# A nanobody against an Rrf2 family regulator

The starting design is a 118-residue nanobody (VHH) that sits against helices and loops of an Rrf2 family transcriptional regulator from Ignavibacteriota. All structures and binding outcomes here come from computation rather than measurement.

Target sequence: MIFNKSTEYSFKVLSYMCEAKGHKYLSAGDIALAINIPKEFLSKILQKLTHKGFVNSKRGKGGGFKILKTKNEIAIKELIKLFDNENFYSKCLIGLNDDCPECKCSVHNNWENLKTTLLKSNLEDIKENYFFTFK

Starting nanobody: QVQLVETGGGLVQAGGSLRLSCATSGFTFSRYNMGWYRQAPGKERELVASISIDGNAGYADSVKGRFTISRDNAKNTISLEMNSLKPDDTAVYYCNILYIGGRYLDNWGQGTQVTVSS

In silico complex, binder last:
Amino acid sequence: MIFNKSTEYSFKVLSYMCEAKGHKYLSAGDIALAINIPKEFLSKILQKLTHKGFVNSKRGKGGGFKILKTKNEIAIKELIKLFDNENFYSKCLIGLNDDCPECKCSVHNNWENLKTTLLKSNLEDIKENYFFTFK
Amino acid sequence: QVQLVETGGGLVQAGGSLRLSCATSGFTFSRYNMGWYRQAPGKERELVASISIDGNAGYADSVKGRFTISRDNAKNTISLEMNSLKPDDTAVYYCNILYIGGRYLDNWGQGTQVTVSS
Repeated sequence: MIFNKSTEYSFKVLSYMCEAKGHKYLSAGDIALAINIPKEFLSKILQKLTHKGFVNSKRGKGGGFKILKTKNEIAIKELIKLFDNENFYSKCLIGLNDDCPECKCSVHNNWENLKTTLLKSNLEDIKENYFFTFK
Repeated sequence: QVQLVETGGGLVQAGGSLRLSCATSGFTFSRYNMGWYRQAPGKERELVASISIDGNAGYADSVKGRFTISRDNAKNTISLEMNSLKPDDTAVYYCNILYIGGRYLDNWGQGTQVTVSS
């Protein structure tokens, strides 16, 4: 895929937490259930997000993880840097080459345009293109 | 026109079992994660079980080991097998799409009442 699993799941985790009513503390178990990802994997993502100031953690009864940012404060490039690192910029969309900017394959320009768009976006800019209306 | 029709509820004694079913239409069922929710009087609706498009199930701690969620993509249905029922499981049960970020459709079925007597 375009992103590794950690990056993809960070989008899901942060989107869920930003939309949670009241921006309350959520347990890792509740988050994992809601977005249907393995709790062990989620715990690693939440640890990194806590260290970087996206969420706060609290121990004990009523504890868990609480979002510290709004969607418009969460840059897509920051999450890519945090979880996908420098390899995203050189990644081949199809996976045929390790150094896509050098290969100039037939989809190169479209891939570069997508990367540019993502790097300028925040989580609020990501529009859903679905039939359904969500709250 | 998403439609969600929950069935299978009823009155059971504590320790009993029920099997809920949800018939869905109006969307491409196989492309969405699904969940079972419940709402007891005076409480917020809560997610109790989820199932991915690949069939991976998740459960709230309060029902783990007692409830089993399943899906049938050929019939566009999900089911909830409920065993060892407790009075605290008394609620109206709903199914819905489990969307990325915890969102759900603002279009709920009527639900199915489950009442567990002591």

Residues are numbered sequentially along each chain, without an antibody numbering scheme.

Near the target's C-terminus, Phe132 gathers the binder's Val2, Phe27, Tyr32, Ile97 and Leu105 around it. At a second patch, binder Leu47 rests on target Leu33 and Ala34, while CDR2 residues Ser50 and Asn56 hydrogen-bond to target Asn36. CDR3 adds salt bridges from Arg103 to target Glu19 and from Asp106 to target Lys135.

Each variant is made from, and compared with, the current lead, which at first is this starting design.

## CDR3 and the target's C-terminal stretch

Is G101D a better binder than the current lead? No, it is predicted to be about equal. Binder Gly101 only brushes target Ser15, Tyr16 and Glu19, whereas aspartate settles against Ser15. There seems to be room for a small charged side chain, but no clear reward for it.

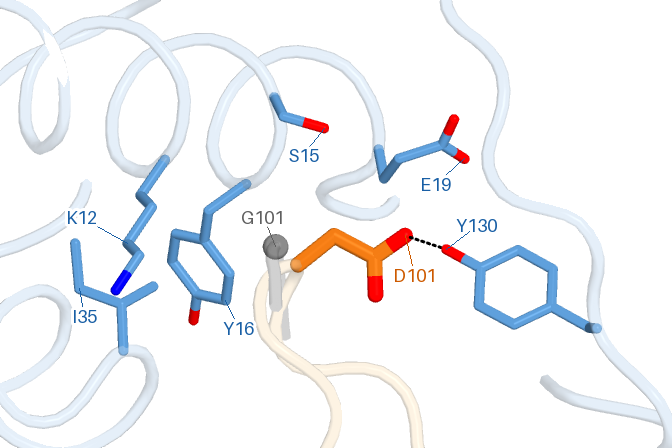
G101D, with the old residue in gray, the new one in orange and target residues, including Ser15, Tyr16 and Glu19, in blue. In every panel, a dashed line is a polar contact in that particular model; the text counts only contacts that most of the models share.

What do Y32G and R103K together do to binding? They weaken predicted binding greatly. In the lead, CDR1's Tyr32 lies against target Phe132, while binder Arg103 pairs with target Glu19, rests on Phe134 and sits near the like-charged Lys71. The variant cannot be placed reliably, so its contacts are unknown. Losing an aromatic ring is a plausible cause, since lysine at least keeps the charge, but the two effects are not separated.

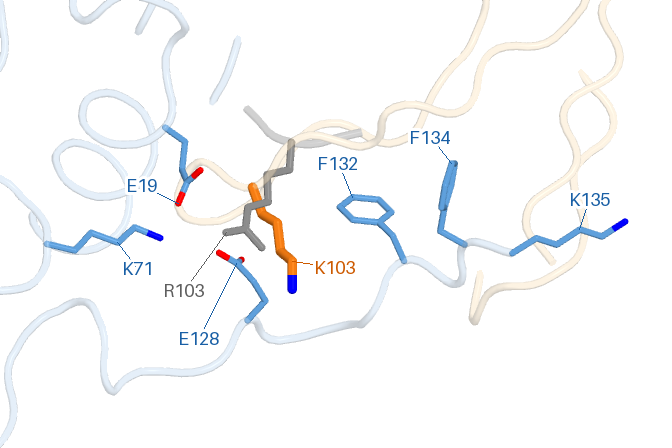
R103K, with target residues including Glu19, Lys71 and Phe134.

How does binding shift, if at all, with G102S? It hardly shifts in the prediction. Binder Gly102 grazes target Tyr16, while serine lies loosely near Glu19, Lys71 and Glu128. The nanobody repositions, and its Tyr99 leaves target Glu128 and Tyr130 for Tyr16 and Glu19. Those gains and losses may cancel.

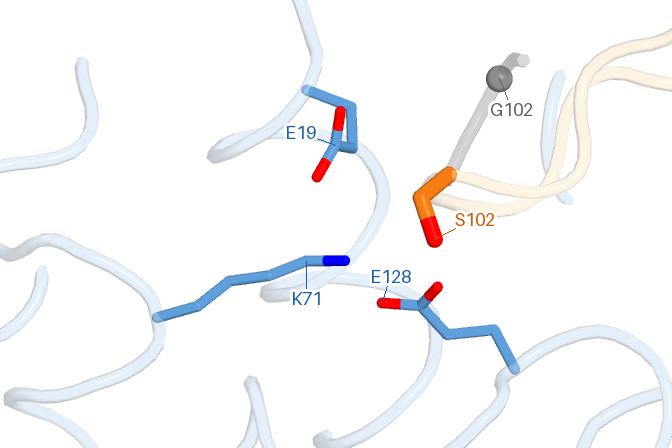
G102S, with the old binder laid onto the new pose beside target Glu19, Lys71 and Glu128.

Which direction does binding move with Y104W and L105F? Neither way; computed binding stays about flat. Binder Tyr104 has only a faint hold on target Phe134 and Lys135, and tryptophan finds no lasting partner. Phenylalanine at 105 keeps leucine's contact with target Phe134 but loses Phe132, and binder Tyr99 loses its hydrogen bond to target Glu128. The extra bulk brings no extra packing.

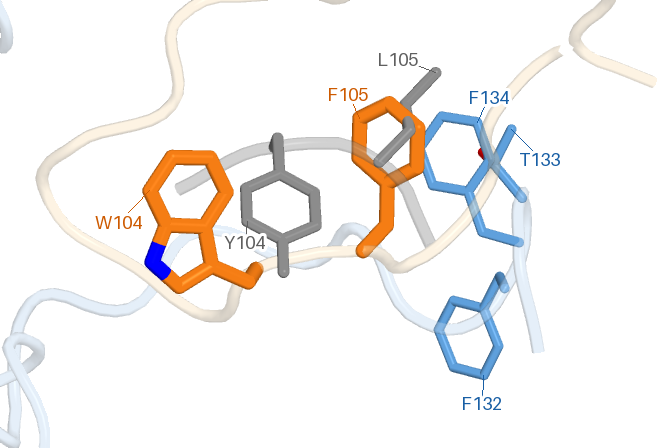
Y104W and L105F, with target Phe132, Thr133 and Phe134.

## CDR2, CDR3 and the target's helices

Should S52Q be considered a gain-of-binding variant? No, it suffers a large predicted loss. Ser52 in CDR2 sits at the edge of target Asn36, and with glutamine no dependable complex emerges. The longer side chain may crowd the hydrogen bonds around Asn36. A residue with little contact can still be hard to replace.

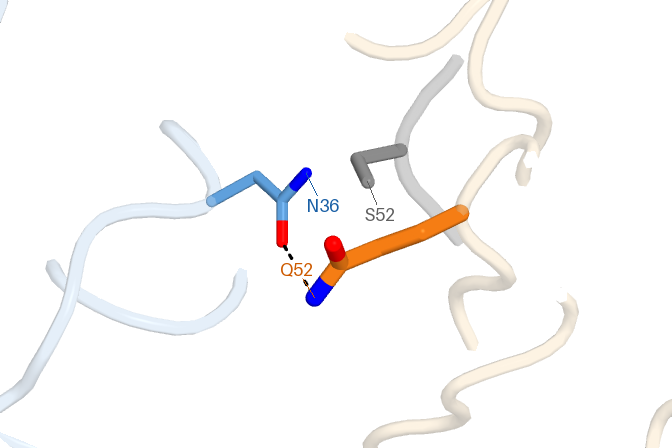
S52Q, with target Asn36.

Is the variant with Y59K and Y99W a better binder than the current lead? No, the two are modelled as about equal. Binder position 59 skims target Leu33 with either residue. At binder position 99, tyrosine hydrogen-bonds to target Glu128 and lies against Tyr130 and Phe134. Tryptophan instead covers Ser15, Tyr16, Glu19 and Ile35, with a hydrogen bond to Glu19. This looks like an even trade of surfaces, and the starting design remains the lead.

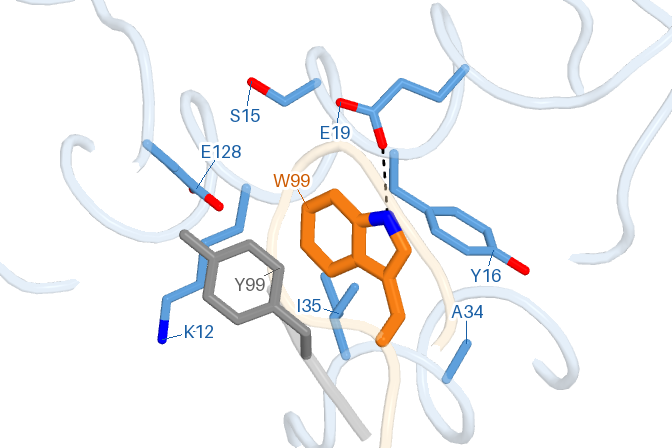
Y99W, with target residues including Ser15, Tyr16, Glu19, Ile35 and Glu128.

What do Y99F and Y104F do to binding? They strengthen it in the prediction, and both are carried forward. Each removes a hydroxyl and keeps the ring. Binder Phe99 leaves the target's Glu128 region for Ser15, Tyr16 and Glu19. Binder Phe104 exchanges marginal contact with target Phe134 and Lys135 for packing against Tyr16, Glu19 and Ala20.

Elsewhere, binder Val2 meets target Phe134, binder Glu44 forms a salt bridge with target Lys24, and binder Ile100 leaves target Lys12. The less polar rings may suit the helix face around Tyr16, though neither substitution can take the credit alone.

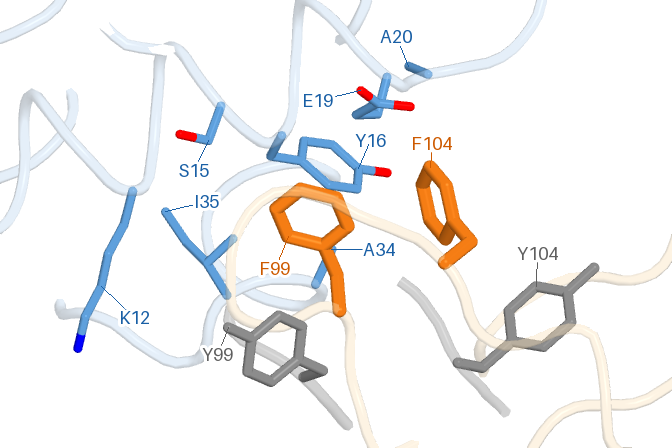
Y99F and Y104F, with target residues including Ser15, Tyr16, Glu19 and Ala20.

How does binding shift, if at all, with I100V and F104P? Predicted binding shifts downward. Binder Ile100 only brushes target Phe132, and valine packs against Lys12, but proline at 104 keeps none of the ring's contacts with target Tyr16, Glu19 and Ala20. The binder moves: its Phe99 leaves target Ser15 and Tyr16 and meets Phe132, and its Ser50 loses the hydrogen bond to target Asn36. Uncovering the helix face probably outweighs the new contacts.

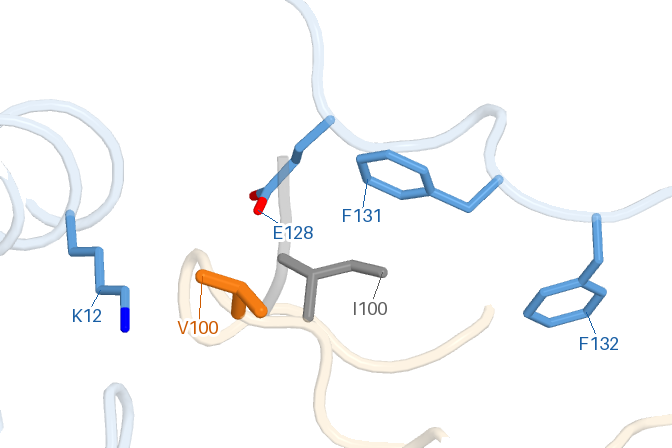
I100V, with target Lys12, Glu128, Phe131 and Phe132.

Which direction does binding move with S50N and F104Y? Sharply downward, by prediction. In the lead, binder Ser50 hydrogen-bonds to target Asn36 and the backbone of Leu33, while binder Phe104 lies on the Tyr16 patch. The variant has no trustworthy placement. Because the starting design accommodates tyrosine at 104, suspicion falls on asparagine, which may be too large to reproduce serine's bonds.

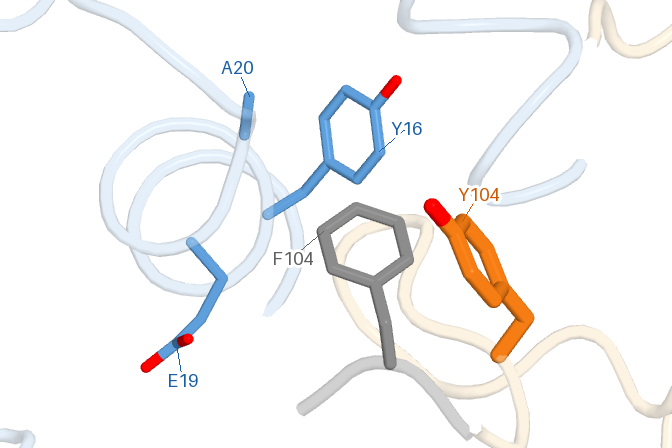
F104Y, with the variant laid onto the earlier design's pose beside target Tyr16, Glu19 and Ala20.

Should R103Q count as a gain-of-binding variant? No, its computed effect is neutral. In this lead, binder Arg103 only grazes target Glu19, and glutamine is just as loosely placed by Glu128. With the original salt bridge already absent, the positive charge appears dispensable.

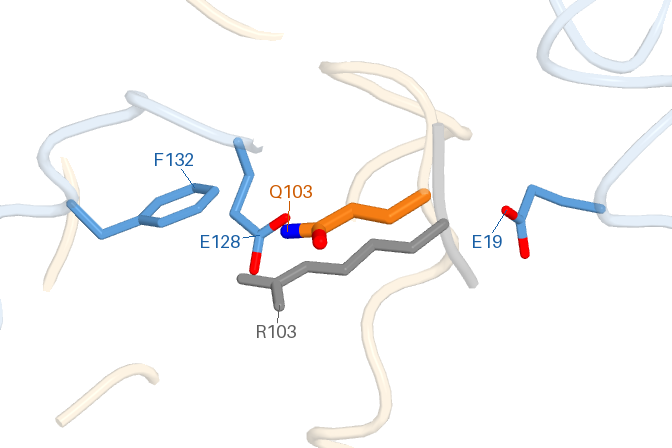
R103Q, with target Glu19, Glu128 and Phe132.

Is the variant with S50L and I51S a better binder than the current lead? No, it is predicted to be far worse. Leucine lacks the hydroxyl that binder Ser50 offers to target Leu33 and Asn36. Binder Ile51 has little contact with Asn36, but this position commonly supports the nanobody's own core. No reliable pose is found, and either lost hydrogen bonds or a loosened CDR2 could be responsible.

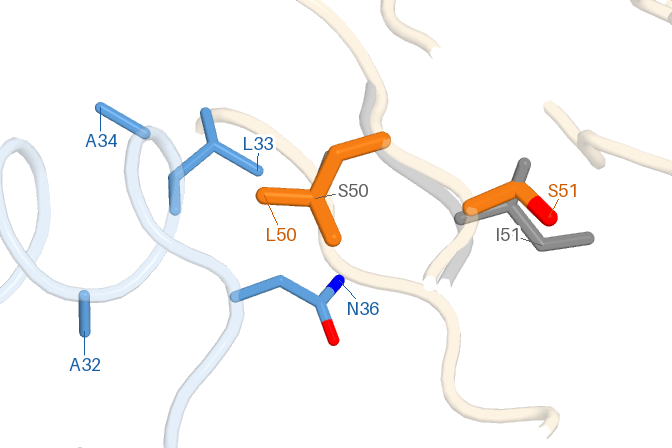
S50L and I51S, with the variant laid onto the earlier design's pose beside target Ala32, Leu33, Ala34 and Asn36.

## Around target Lys12 and Asn36

What do I100E and L105P do to binding? They strengthen predicted binding, and both join Y99F and Y104F in the lead. Binder position 100 moves from a light touch on target Phe132 to a light touch on Lys12. Proline at 105 gives up leucine's packing against target Phe132 and Phe134. These contacts do not explain the gain. Attraction between glutamate and lysine, or a loop stiffened by proline, are possibilities only.

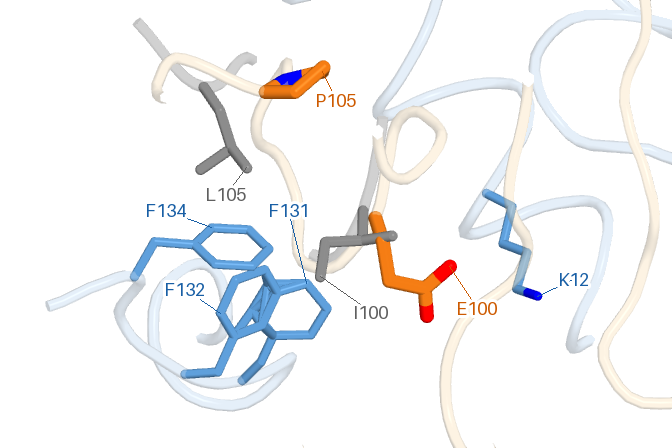
I100E and L105P, with target Lys12, Phe131, Phe132 and Phe134.

How does binding shift, if at all, when S52Q is made in this lead? It falls steeply in the prediction. Binder Ser52 still just reaches target Asn36, and glutamine again leaves the complex without a credible arrangement. The same result with a different CDR3 suggests a constraint local to CDR2.

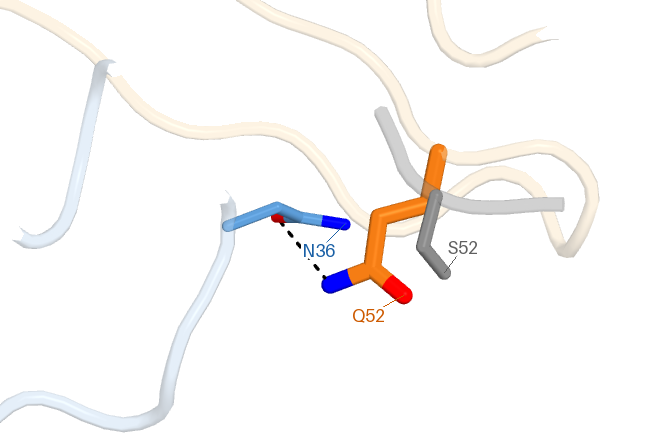
S52Q, shown beside target Asn36.

Which direction does binding move with Y32N and L98I? Modelled binding moves downward. Binder Tyr32 rests on target Phe131 in this lead, whereas asparagine merely skims Tyr130. Binder Leu98 lightly borders target Leu33 through Asn36, and isoleucine reaches only Ala34. The nanobody shifts, and its Phe99 abandons target Ser15, Tyr16 and Glu19 for Tyr130. New contacts from binder Glu100 to target Lys12 and Glu128 apparently do not make up for the lost aromatic packing.

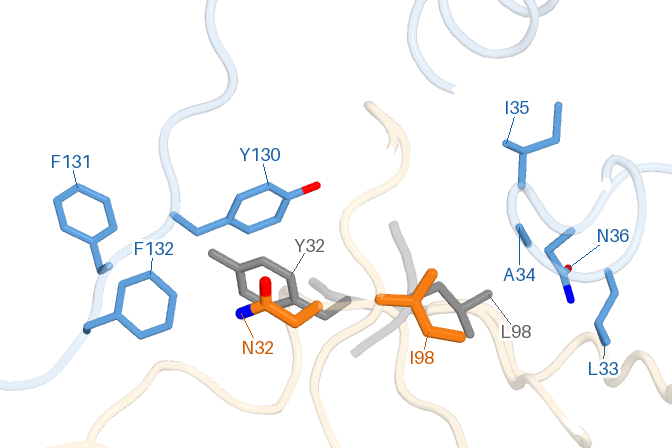
Y32N and L98I, with target residues including Leu33, Ala34, Tyr130 and Phe131.

Should E100Y be considered a gain-of-binding variant? No, expected binding is about unchanged, so glutamate stays. Binder Glu100 lies loosely by target Lys12, while tyrosine leans on Phe132. That such different side chains fare alike suggests the negative charge is not essential.

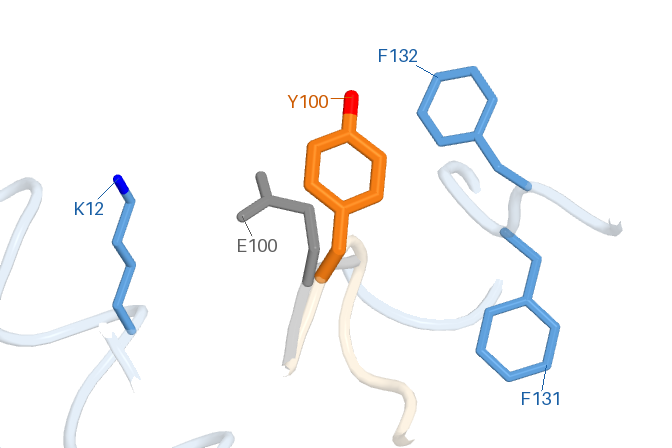
E100Y, with target Lys12, Phe131 and Phe132.

Is G58L a better binder than the current lead? Yes, it is predicted to bind better and becomes the lead. Gly58 in CDR2 scarcely reaches target Leu33 and Asn36, whereas leucine packs against both and against Ala32. Binder Ser50 gains a backbone hydrogen bond to target Asn36, and binder Leu98 and Phe99 close onto target Ile35. The nonpolar side chain seems to fill vacant space and seat this whole stretch more snugly.

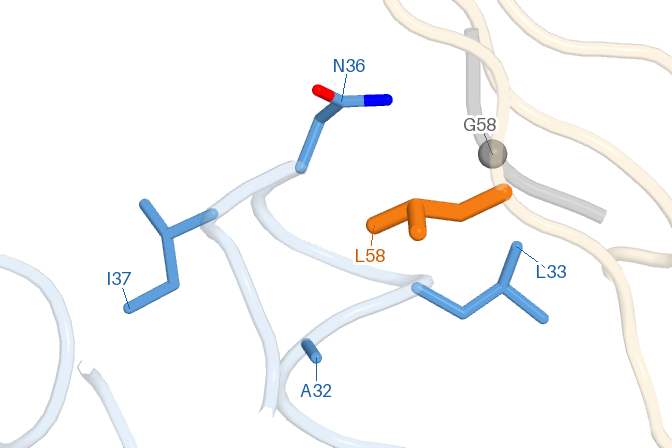
G58L, with target Ala32, Leu33, Asn36 and Ile37.

## The whole interface

The best design overall carries G58L, Y99F, I100E, Y104F and L105P. It is predicted to bind far better than the starting design, with moderate confidence in the modelled interface.

Final nanobody: QVQLVETGGGLVQAGGSLRLSCATSGFTFSRYNMGWYRQAPGKERELVASISIDGNALYADSVKGRFTISRDNAKNTISLEMNSLKPDDTAVYYCNILFEGGRFPDNWGQGTQVTVSS

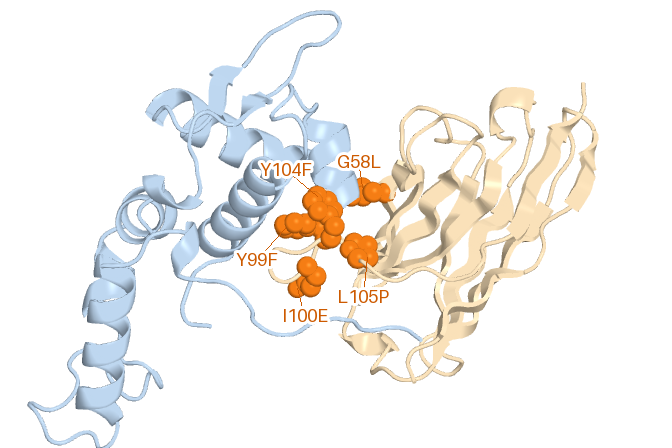
The final complex, with the target in pale blue, the binder in pale orange and side chains that differ from the start as orange spheres.

Along target Ala32 to Asn36, the predictions favor small polar residues beside nonpolar packing. Binder Ser50 and the backbone of Asn56 supply hydrogen bonds, while Leu47, Leu58 and Leu98 cover the neighboring surface. Leucine at 58 is the only gain traced to a single substitution.

On the helix face around target Tyr16, they favor phenylalanine at binder positions 99 and 104 together. Near target Phe132, the design retains binder Phe27, Tyr32 and Ile97 as an aromatic and aliphatic cluster. Binder Glu100 and Pro105 are favored as a pair, and Glu100 forms a salt bridge with target Lys12 in the final model, although tyrosine does about as well in the preceding lead. Binder positions 101 to 103 tolerate the single substitutions tried, without benefit.

The predictions argue most strongly against glutamine at binder position 52 and against replacing Ser50 with a larger residue. They also disfavor removing the rings at binder positions 32 and 104. For positions 32, 50 and 104, that caution rests on paired substitutions.